Target, the ATP-dependent dethiobiotin synthetase BioD from a Planctomycetota bacterium: MVDNWERFEMAGILILGTDTGVGKTVVSCGIIRLLRDQGIEVGAFKPVATGYPPGQHPDILDLANASGKSYEDIACWEGCVPASPSLVARLEGKKLDVNSIAASVVCRLPLSKFNVVEGAGGVLCPLGPRVTVAELAVELALPCILVARRCLGTLNHILLSLEACAFRGLHVAGVVLNAITPPHDIASLEAGSELARLTEVPILAQIGFQANPEMAMSTVDWAAIGNHSGVKK

Starting design, a 75-residue minibinder: MKKELKELEELVKEFKKGKNYEDVFKLLIFARENPDKSEDDIVEEYSKKYNNGFKELLKKAIKAYLKLYREKKKK

Structure prediction before any mutation:
């Protein structure tokens, strides 16, 4: 047909978190493995990573294991100090330029059929003066998945994160709740049902404490989610 | 970092300034899936709205991209 070339899209998902340590890497790796089990070649990226020497970041090592991609193909900007990237950049004298990082990732997205890009920290994790992971998300233009803990206080963090994304026109395709500890308290047990009353953004999966992430996320069509634009218009 | 990757990064920055890079990436993937079509033919047929300067950048981008893609397939 006349627009054959226009049907080709960069397919991928950006994994954001409400905070550090919510399980972004567990979710990223689970999605990668599910897609690879379907025969899809999946690229993986961690554009900004701090807290470990270059070559040694555990999130990047996990992404490499899940995707079969090399550490070098996944990593972009790395710093050693365990702190927000904006502070790390200043302390280590390393320039962190979101536009350059975004270009580095974007130019490599077409090298795979599908891509999973993992954010750093939470949605508003500082990357520089008045620049956060949310600004990187806008530059990447991928549909986003928001990962949050299943715990007391998580509803507030999720709603704040969703507002920050909406303010920037980011498309959040859904939320994944991840239990870091056994969800014995009422807030943890009811987080999913209460969130469904508070937002139109779907809850795509809830990963139980020590549960298999692939099994918990297996009913979601991740490929379909990743074939849409990550920003309105 | 490979020479072709660095070149493609700089071209992506230039394309983003022009606000047409989404179409550019669709054409890169189209070129990948249609190895019988030359870069010249693809650009002249599917980028008619662009000036000659931009067409030359696009040809460079397709060439760099295909070289990178073929290298990754050998691994």
């Amino acid at each position: 047909m006349v627009d054959n070339w226009e049907r080709f899209e960069m397919a991928g998902i950006l994994i954001l978190g409400t905070d550090t340590g919510v399980g972004k890497t567990v979710v990223s790796c689970g999605i990668i493995r599910l897609l690879r089990d379907q025969g899809i070649e999946v690229g993986a990226f961690k554009p900004v990573a701090t807290g470990y020497p270059p070559g040694q970041h555990p999130d990047i090592l996990d992404l490499a294991n899940a995707s079969g991609k090399s550490y070098e193909d996944i990593a972009c900007w790395e710093g050693c100090v365990p702190a927000s990237p904006s502070l790390v950049a200043r302390l280590e004298g390393k320039k962190l330029d979101v536009n350059s990082i975004a270009a580095s990732v974007v130019c490599r997205l077409p090298l795979s059929k599908f891509n999973v890009v993992e954010g750093a920290g939470g949605v508003l994790c500082p990357l520089g003066p008045r620049v956060t992971v949310a600004e990187l998300a806008v530059e990447l233009a991928l549909p986003c998945i928001l990962v949050a803990r299943r715990c007391l206080g998580t509803l507030n963090h999720i709603l704040l994160s969703l507002e920050a994304c909406a303010f920037r026109g980011l498309h959040v395709a859904g939320v994944v709740l991840n239990a870091i500890t056994p969800p014995h308290d009422i807030a943890s047990l009811e987080a999913g049902s209460e969130l469904a009353r508070l937002t139109e953004v779907p809850i795509l999966a809830q990963i139980g404490f020590q549960a298999n992430p692939e099994m918990a996320m297996s009913t979601v069509d991740w490929a379909a989610i990743g074939n849409h634009s990550g920003v309105k218009k | 970092m490979k020479k072709e990757l660095k070149e493609l990064e700089e071209l992506v920055k230039e394309f983003k300034k022009g606000k047409n890079y989404e179409d550019v990436f669709k054409l890169l993937i189209f070129a990948r899936e249609n190895p019988d079509k030359s870069e010249d033919d693809i650009v002249e047929e599917y980028s008619k709205k662009y000036n000659n300067g931009f067409k030359e950048l696009l040809k460079k981008a397709i060439k760099a991209y295909l070289k990178l893609y073929r290298e990754k397939k050998k691994k």

The site centers on the target helix running from Asn99 to Leu111. Binder helix 1 lies against its Ala103, Ser104 and Cys107, helix 2 covers its Val106 and Pro110 and reaches Trp5 near the target's N-terminus, and helix 4 meets its Pro110 and Leu111. All structures and binding outcomes here come from computation, not experiment. Each variant is compared with the baseline, meaning the best design up to that point.

The Lys72Leu variant is predicted to bind less avidly than the starting design. In binder helix 4, Lys72 forms a salt bridge with target Asp73 and rests against target Leu111. Leucine keeps the hydrocarbon but has no polar tip, which may matter at this partly charged edge. The variant has no reliable modelled pose to confirm that.

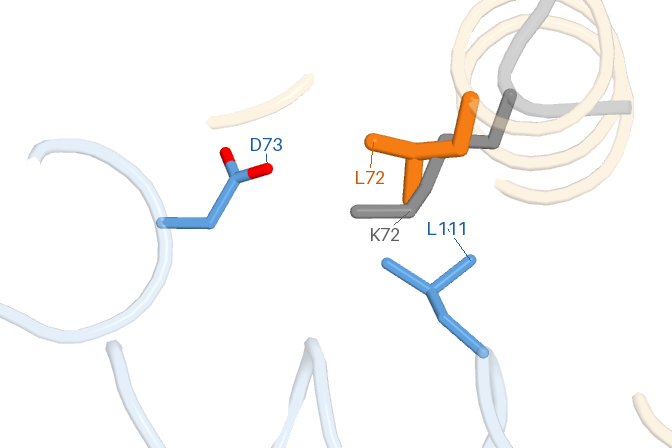
Lys72Leu near target Asp73 and Leu111, with the old side chain in gray, the new one in orange and target residues in blue. These views use one predicted model apiece and draw its polar contacts as dashes; some don't hold up in repeat predictions, and the text doesn't count them.

Arg32Phe is expected to weaken the complex greatly. Arg32, in binder helix 2, hydrogen-bonds to the backbone of target Pro110. Carbonyls at a helix end often need a donor, and phenylalanine cannot supply one. That is a plausible cause, although the variant cannot be placed with confidence.

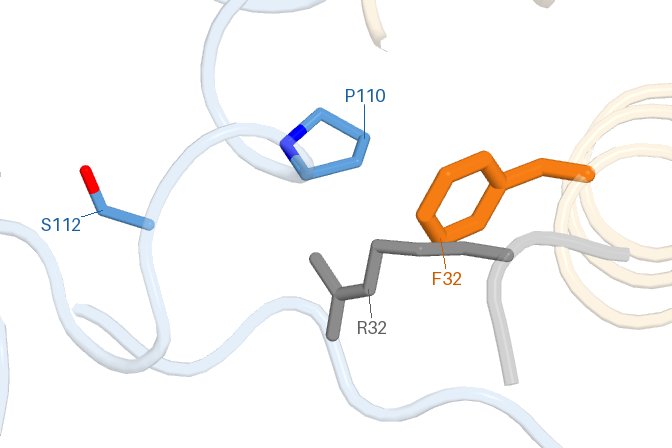
Arg32Phe beside target Pro110 and Ser112.

The Tyr21Phe/Phe25Tyr/Phe54Asp variant is predicted to bind far better. At binder loop position 21, tyrosine touches only target Val106, whereas phenylalanine also lies against Asn99, Ala102, Ala103 and Glu139, with a backbone-to-backbone hydrogen bond to Glu139. In helix 2, Phe25 contacts target Met10, Val106 and Pro110. Tyr25 instead meets Ala11, Val106 and Leu109, and hydrogen-bonds to the target backbone at Leu140 and Ala141. Binder loop residue 54 makes no lasting contact in either form.

The whole binder shifts, bringing its Lys16, Asn20 and Glu22 to target Asn99, Glu139 and Ala141 respectively, while its Lys72 eases off target Leu111. Perhaps one ring buries better without a hydroxyl while the other gains backbone partners by having one, but no mutation can be credited separately. All three enter the baseline.

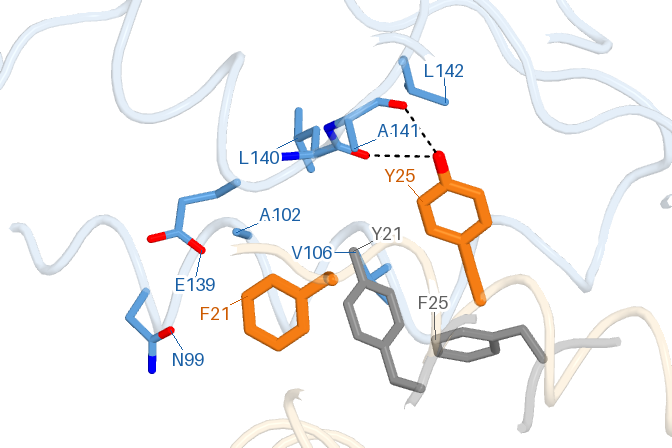
Phe25Tyr and Tyr21Phe among target Asn99, Ala102, Val106, Glu139, Leu140 and Ala141.

The Phe21Met/Arg32Pro/Tyr65Leu variant is computed to bind far less avidly than the baseline. It removes the binder's Phe21 ring, the Arg32 hydrogen bonds to the backbone of target Pro110 and Ser112, and helix 4's Tyr65, which bonds to the Pro110 backbone and touches target Leu111. Proline may also distort helix 2. With no dependable pose, these costs cannot be separated.

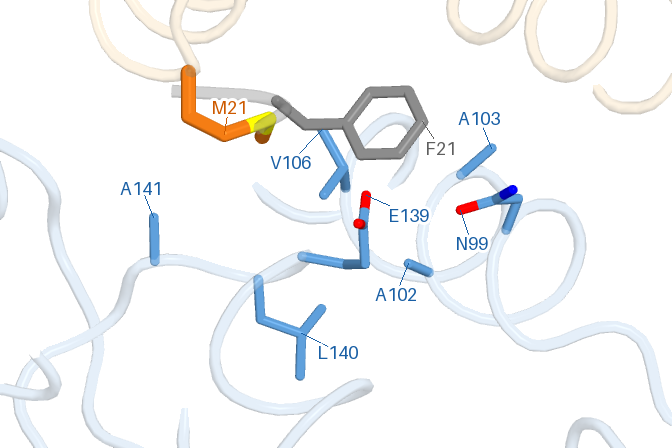
Phe21Met with target Asn99, Ala102, Ala103, Val106 and Glu139.

Glu9Gln/Tyr46Ile is expected to weaken the complex sharply. Glu9 in binder helix 1 hydrogen-bonds to target Ser104 and touches Cys107, while Tyr46 in helix 3 rests on target Trp5. Neither replacement holds a steady contact, and the binder also loses contacts at target Asn99 and Glu139. An amide is a weaker acceptor than a carboxylate and isoleucine has less reach than tyrosine, so either could contribute.

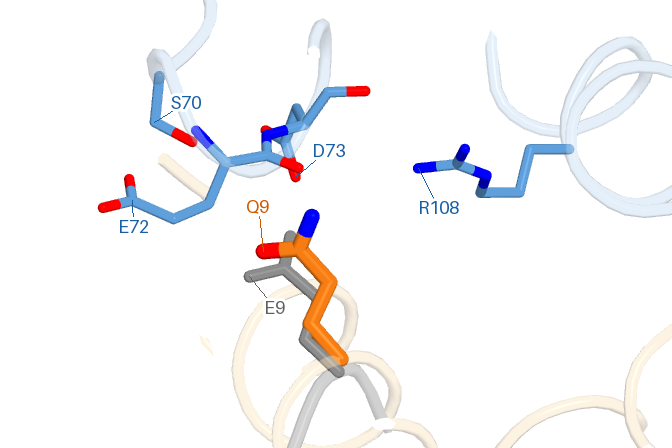
Glu9Gln, with the old binder laid onto the new pose, alongside target Ser70, Glu72, Asp73 and Arg108.

The Leu8Tyr/Lys13Glu/Leu28Met variant binds far worse in the prediction. In the baseline, helix 1's Leu8 sits on target Cys107, its Lys13 hydrogen-bonds to target Ser100, and helix 2's Leu28 touches target Pro110. Tyrosine may be too bulky at position 8, or the charge reversal at 13 may be unwelcome, but the new pose is too uncertain to tell.

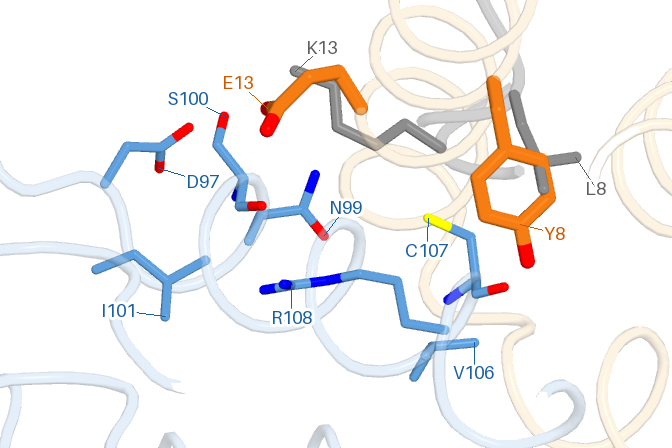
Lys13Glu and Leu8Tyr, laid onto the earlier design's pose, near target Asp97, Asn99, Ser100, Cys107 and Arg108.

The Ile29Pro/Arg32Asp variant is predicted to bind much less avidly than the baseline. Binder Ile29 normally nestles against target Phe8 and Pro110. Proline there probably disrupts helix 2, and aspartate at 32 cannot donate arginine's hydrogen bonds to the target backbone. Relieving the like-charge approach to target Lys113 apparently does not compensate, and no trustworthy pose emerges.

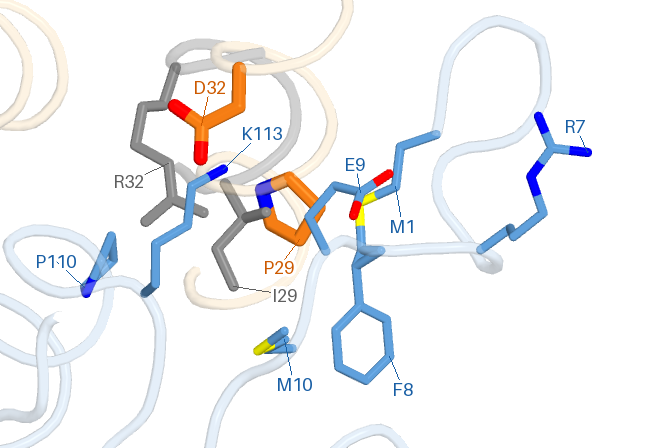
Ile29Pro and Arg32Asp, laid onto the earlier design's pose, near target Phe8, Met10, Pro110 and Lys113.

Phe21Met/Glu22Gln/Leu28Asn is expected to weaken the complex severely. Of the broad patch under binder Phe21, methionine keeps only target Val106. In helix 2, Gln22 trades glutamate's contact with target Ala141 and hydrogen bond to Ser229 for contact with Met10, while Asn28 still touches target Pro110. Binder Asn20 and Val24 lose their packing too, suggesting that this whole region loosens.

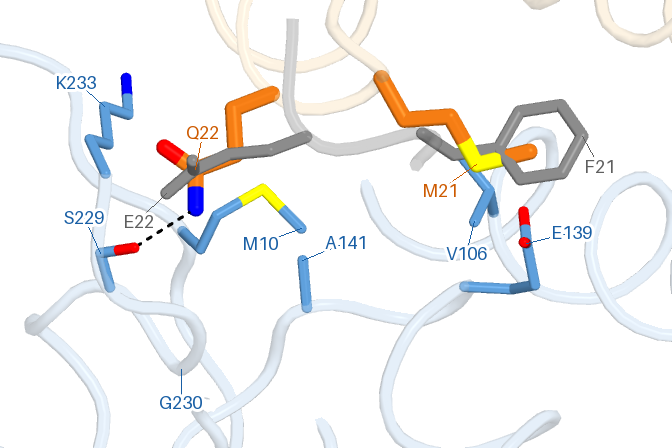
Phe21Met and Glu22Gln with target Met10, Val106, Glu139, Ala141 and Ser229.

The Lys72Tyr variant is predicted to bind better. In the baseline pose, binder Lys72 only grazes target Leu111. Tyrosine settles against that leucine and hydrogen-bonds to target Lys69, so a ring with a polar tip seems to suit this mixed surface. Binder Leu68 takes over from Tyr65 on Leu111, binder Lys75 gains a salt bridge with target Asp73, and binder Lys13 reaches target Asn99. Tyr72 is carried forward.

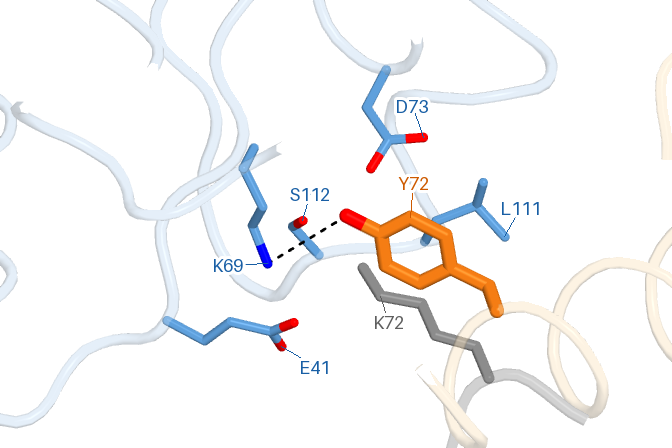
Lys72Tyr among target Glu41, Lys69, Asp73, Leu111 and Ser112.

The Lys13Ile/Glu22Gln variant is predicted to bind less avidly than this baseline. Binder Ile13 keeps target Ala103 but loses Asn99 and the hydrogen bond to Ser100. Binder Gln22 stays on target Ala141 without bonding to Ser229. The backbone hydrogen bond between binder Phe21 and target Glu139 also goes, so lost polar anchoring is a reasonable explanation.

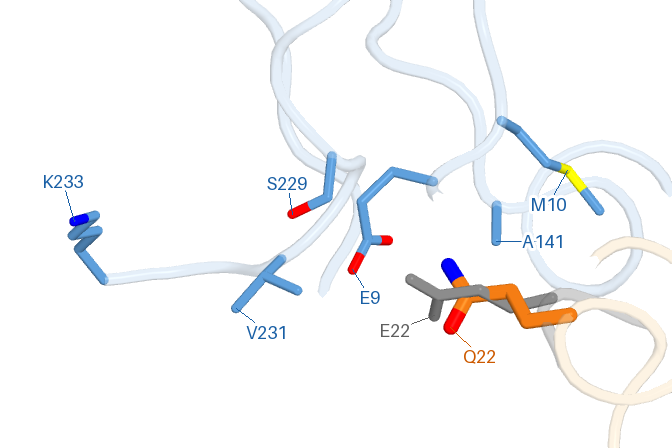
Glu22Gln near target Glu9, Met10, Ala141, Ser229 and Lys233.

Glu22Gln alone is expected to weaken the complex. The glutamine merely brushes target Ala141 and Val231, and the Ser229 hydrogen bond disappears. So do the links from binder Lys16 to target Asn99, and from binder Asn20 and the Phe21 backbone to target Glu139. This mutation thus costs something without Lys13Ile, probably because the carboxylate helps seat the neighboring loop.

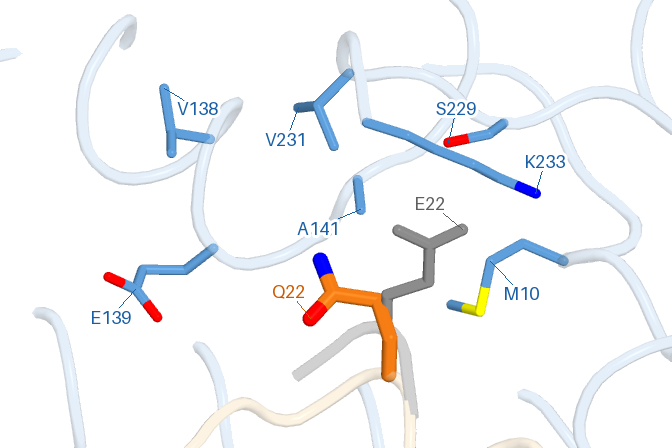
Glu22Gln with target Glu139, Ala141, Ser229, Val231 and Lys233.

The Leu28Met variant is computed to bind about as well as the baseline. Both side chains rest on target Pro110, as suits hydrophobic residues of similar size. This hints that the earlier Leu8Tyr/Lys13Glu/Leu28Met loss arises in helix 1, though the baseline differs. Leu28 stays.

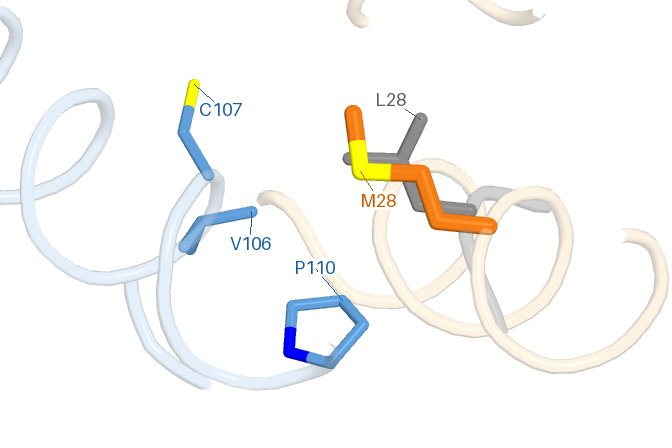
Leu28Met beside target Val106, Cys107 and Pro110.

The Phe30Tyr variant is predicted to bind about as avidly as the baseline. This helix 2 ring stays against target Trp5 and Phe8 and loses only Asn4. The added hydroxyl finds no target partner, so the ring seems to be what counts. Phe30 is retained.

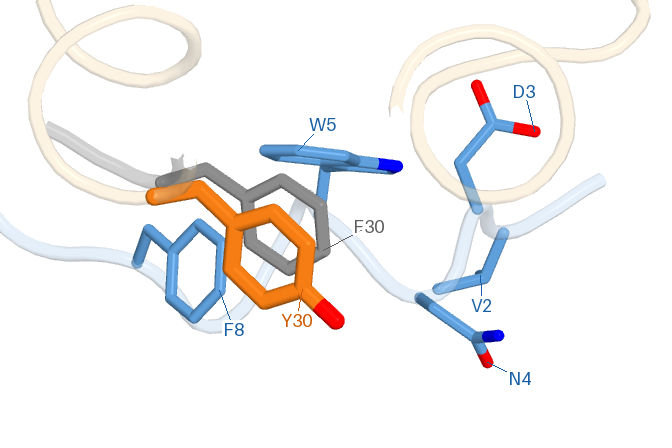
Phe30Tyr beside target Asn4, Trp5 and Phe8.

Ile29Trp/Tyr72Ile is expected to weaken the complex greatly. Binder Trp29 keeps target Phe8 but exchanges Pro110 for Arg7, perhaps because it is too large for isoleucine's place. Binder Ile72 still touches target Leu111 but cannot hydrogen-bond to Lys69, and the salt bridge from binder Lys75 to target Asp73 is lost. Either mutation could be responsible.

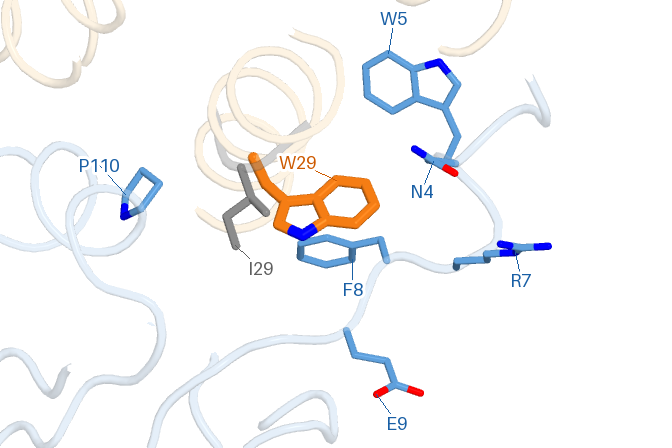
Ile29Trp with target Trp5, Arg7, Phe8 and Pro110.

The Val12Ala/Lys75Arg variant is predicted to bind better. In binder helix 1, Val12 lies against target Cys107, which alanine hardly reaches. At the binder's C-terminus, arginine keeps lysine's salt bridge with target Asp73. These contacts do not explain the gain, and both mutations are carried forward together.

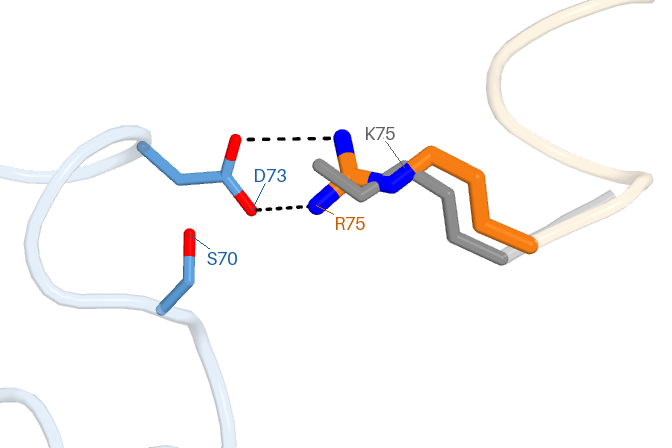
Lys75Arg near target Ser70 and Asp73.

The best design overall carries Val12Ala/Tyr21Phe/Phe25Tyr/Phe54Asp/Lys72Tyr/Lys75Arg. It is predicted to bind far better than the start, with a confidently modelled interface.

Its sequence: MKKELKELEELAKEFKKGKNFEDVYKLLIFARENPDKSEDDIVEEYSKKYNNGDKELLKKAIKAYLKLYREYKKR

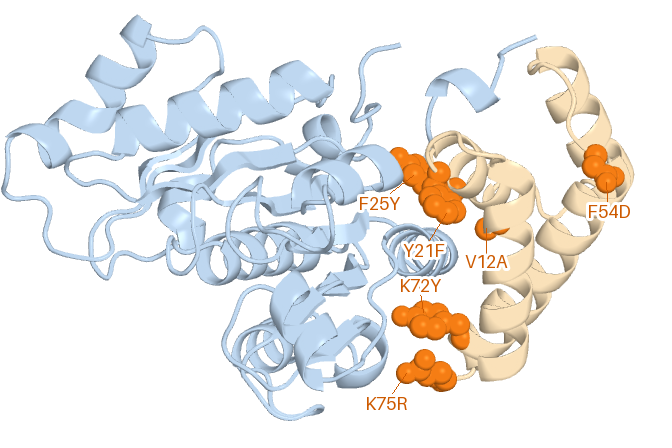
The whole final complex, with the target in pale blue, the binder in pale orange and side chains that differ from the start as orange spheres.

For this target, the predictions favor a binder that covers the hydrophobic stretch from Ala102 to Leu111 while hydrogen-bonding to nearby backbone. At one end, that means binder Phe21 spread over target Ala102, Ala103 and Val106, binder Tyr25 bonding to the target backbone at Leu140 and Ala141, and a carboxylate at binder position 22 facing target Ser229 and Lys233. Around target Pro110, they favor medium-sized hydrophobic residues at binder positions 28 and 29 and a long donor, arginine, at 32, with binder Tyr65 alongside.

At the edges, they favor a polar-tipped ring at binder position 72, a positive charge at 75 for target Asp73, and aromatics at 30 and 46 against target Trp5. Avoid neutralizing binder Glu22, replacing Arg32 with a side chain that cannot donate hydrogen bonds, or making position 72 purely aliphatic. Prolines in helix 2, extra bulk at 8 or 29, methionine at 21 and changes to binder Glu9 or Lys13 also look risky, though those predictions come only from combined mutations.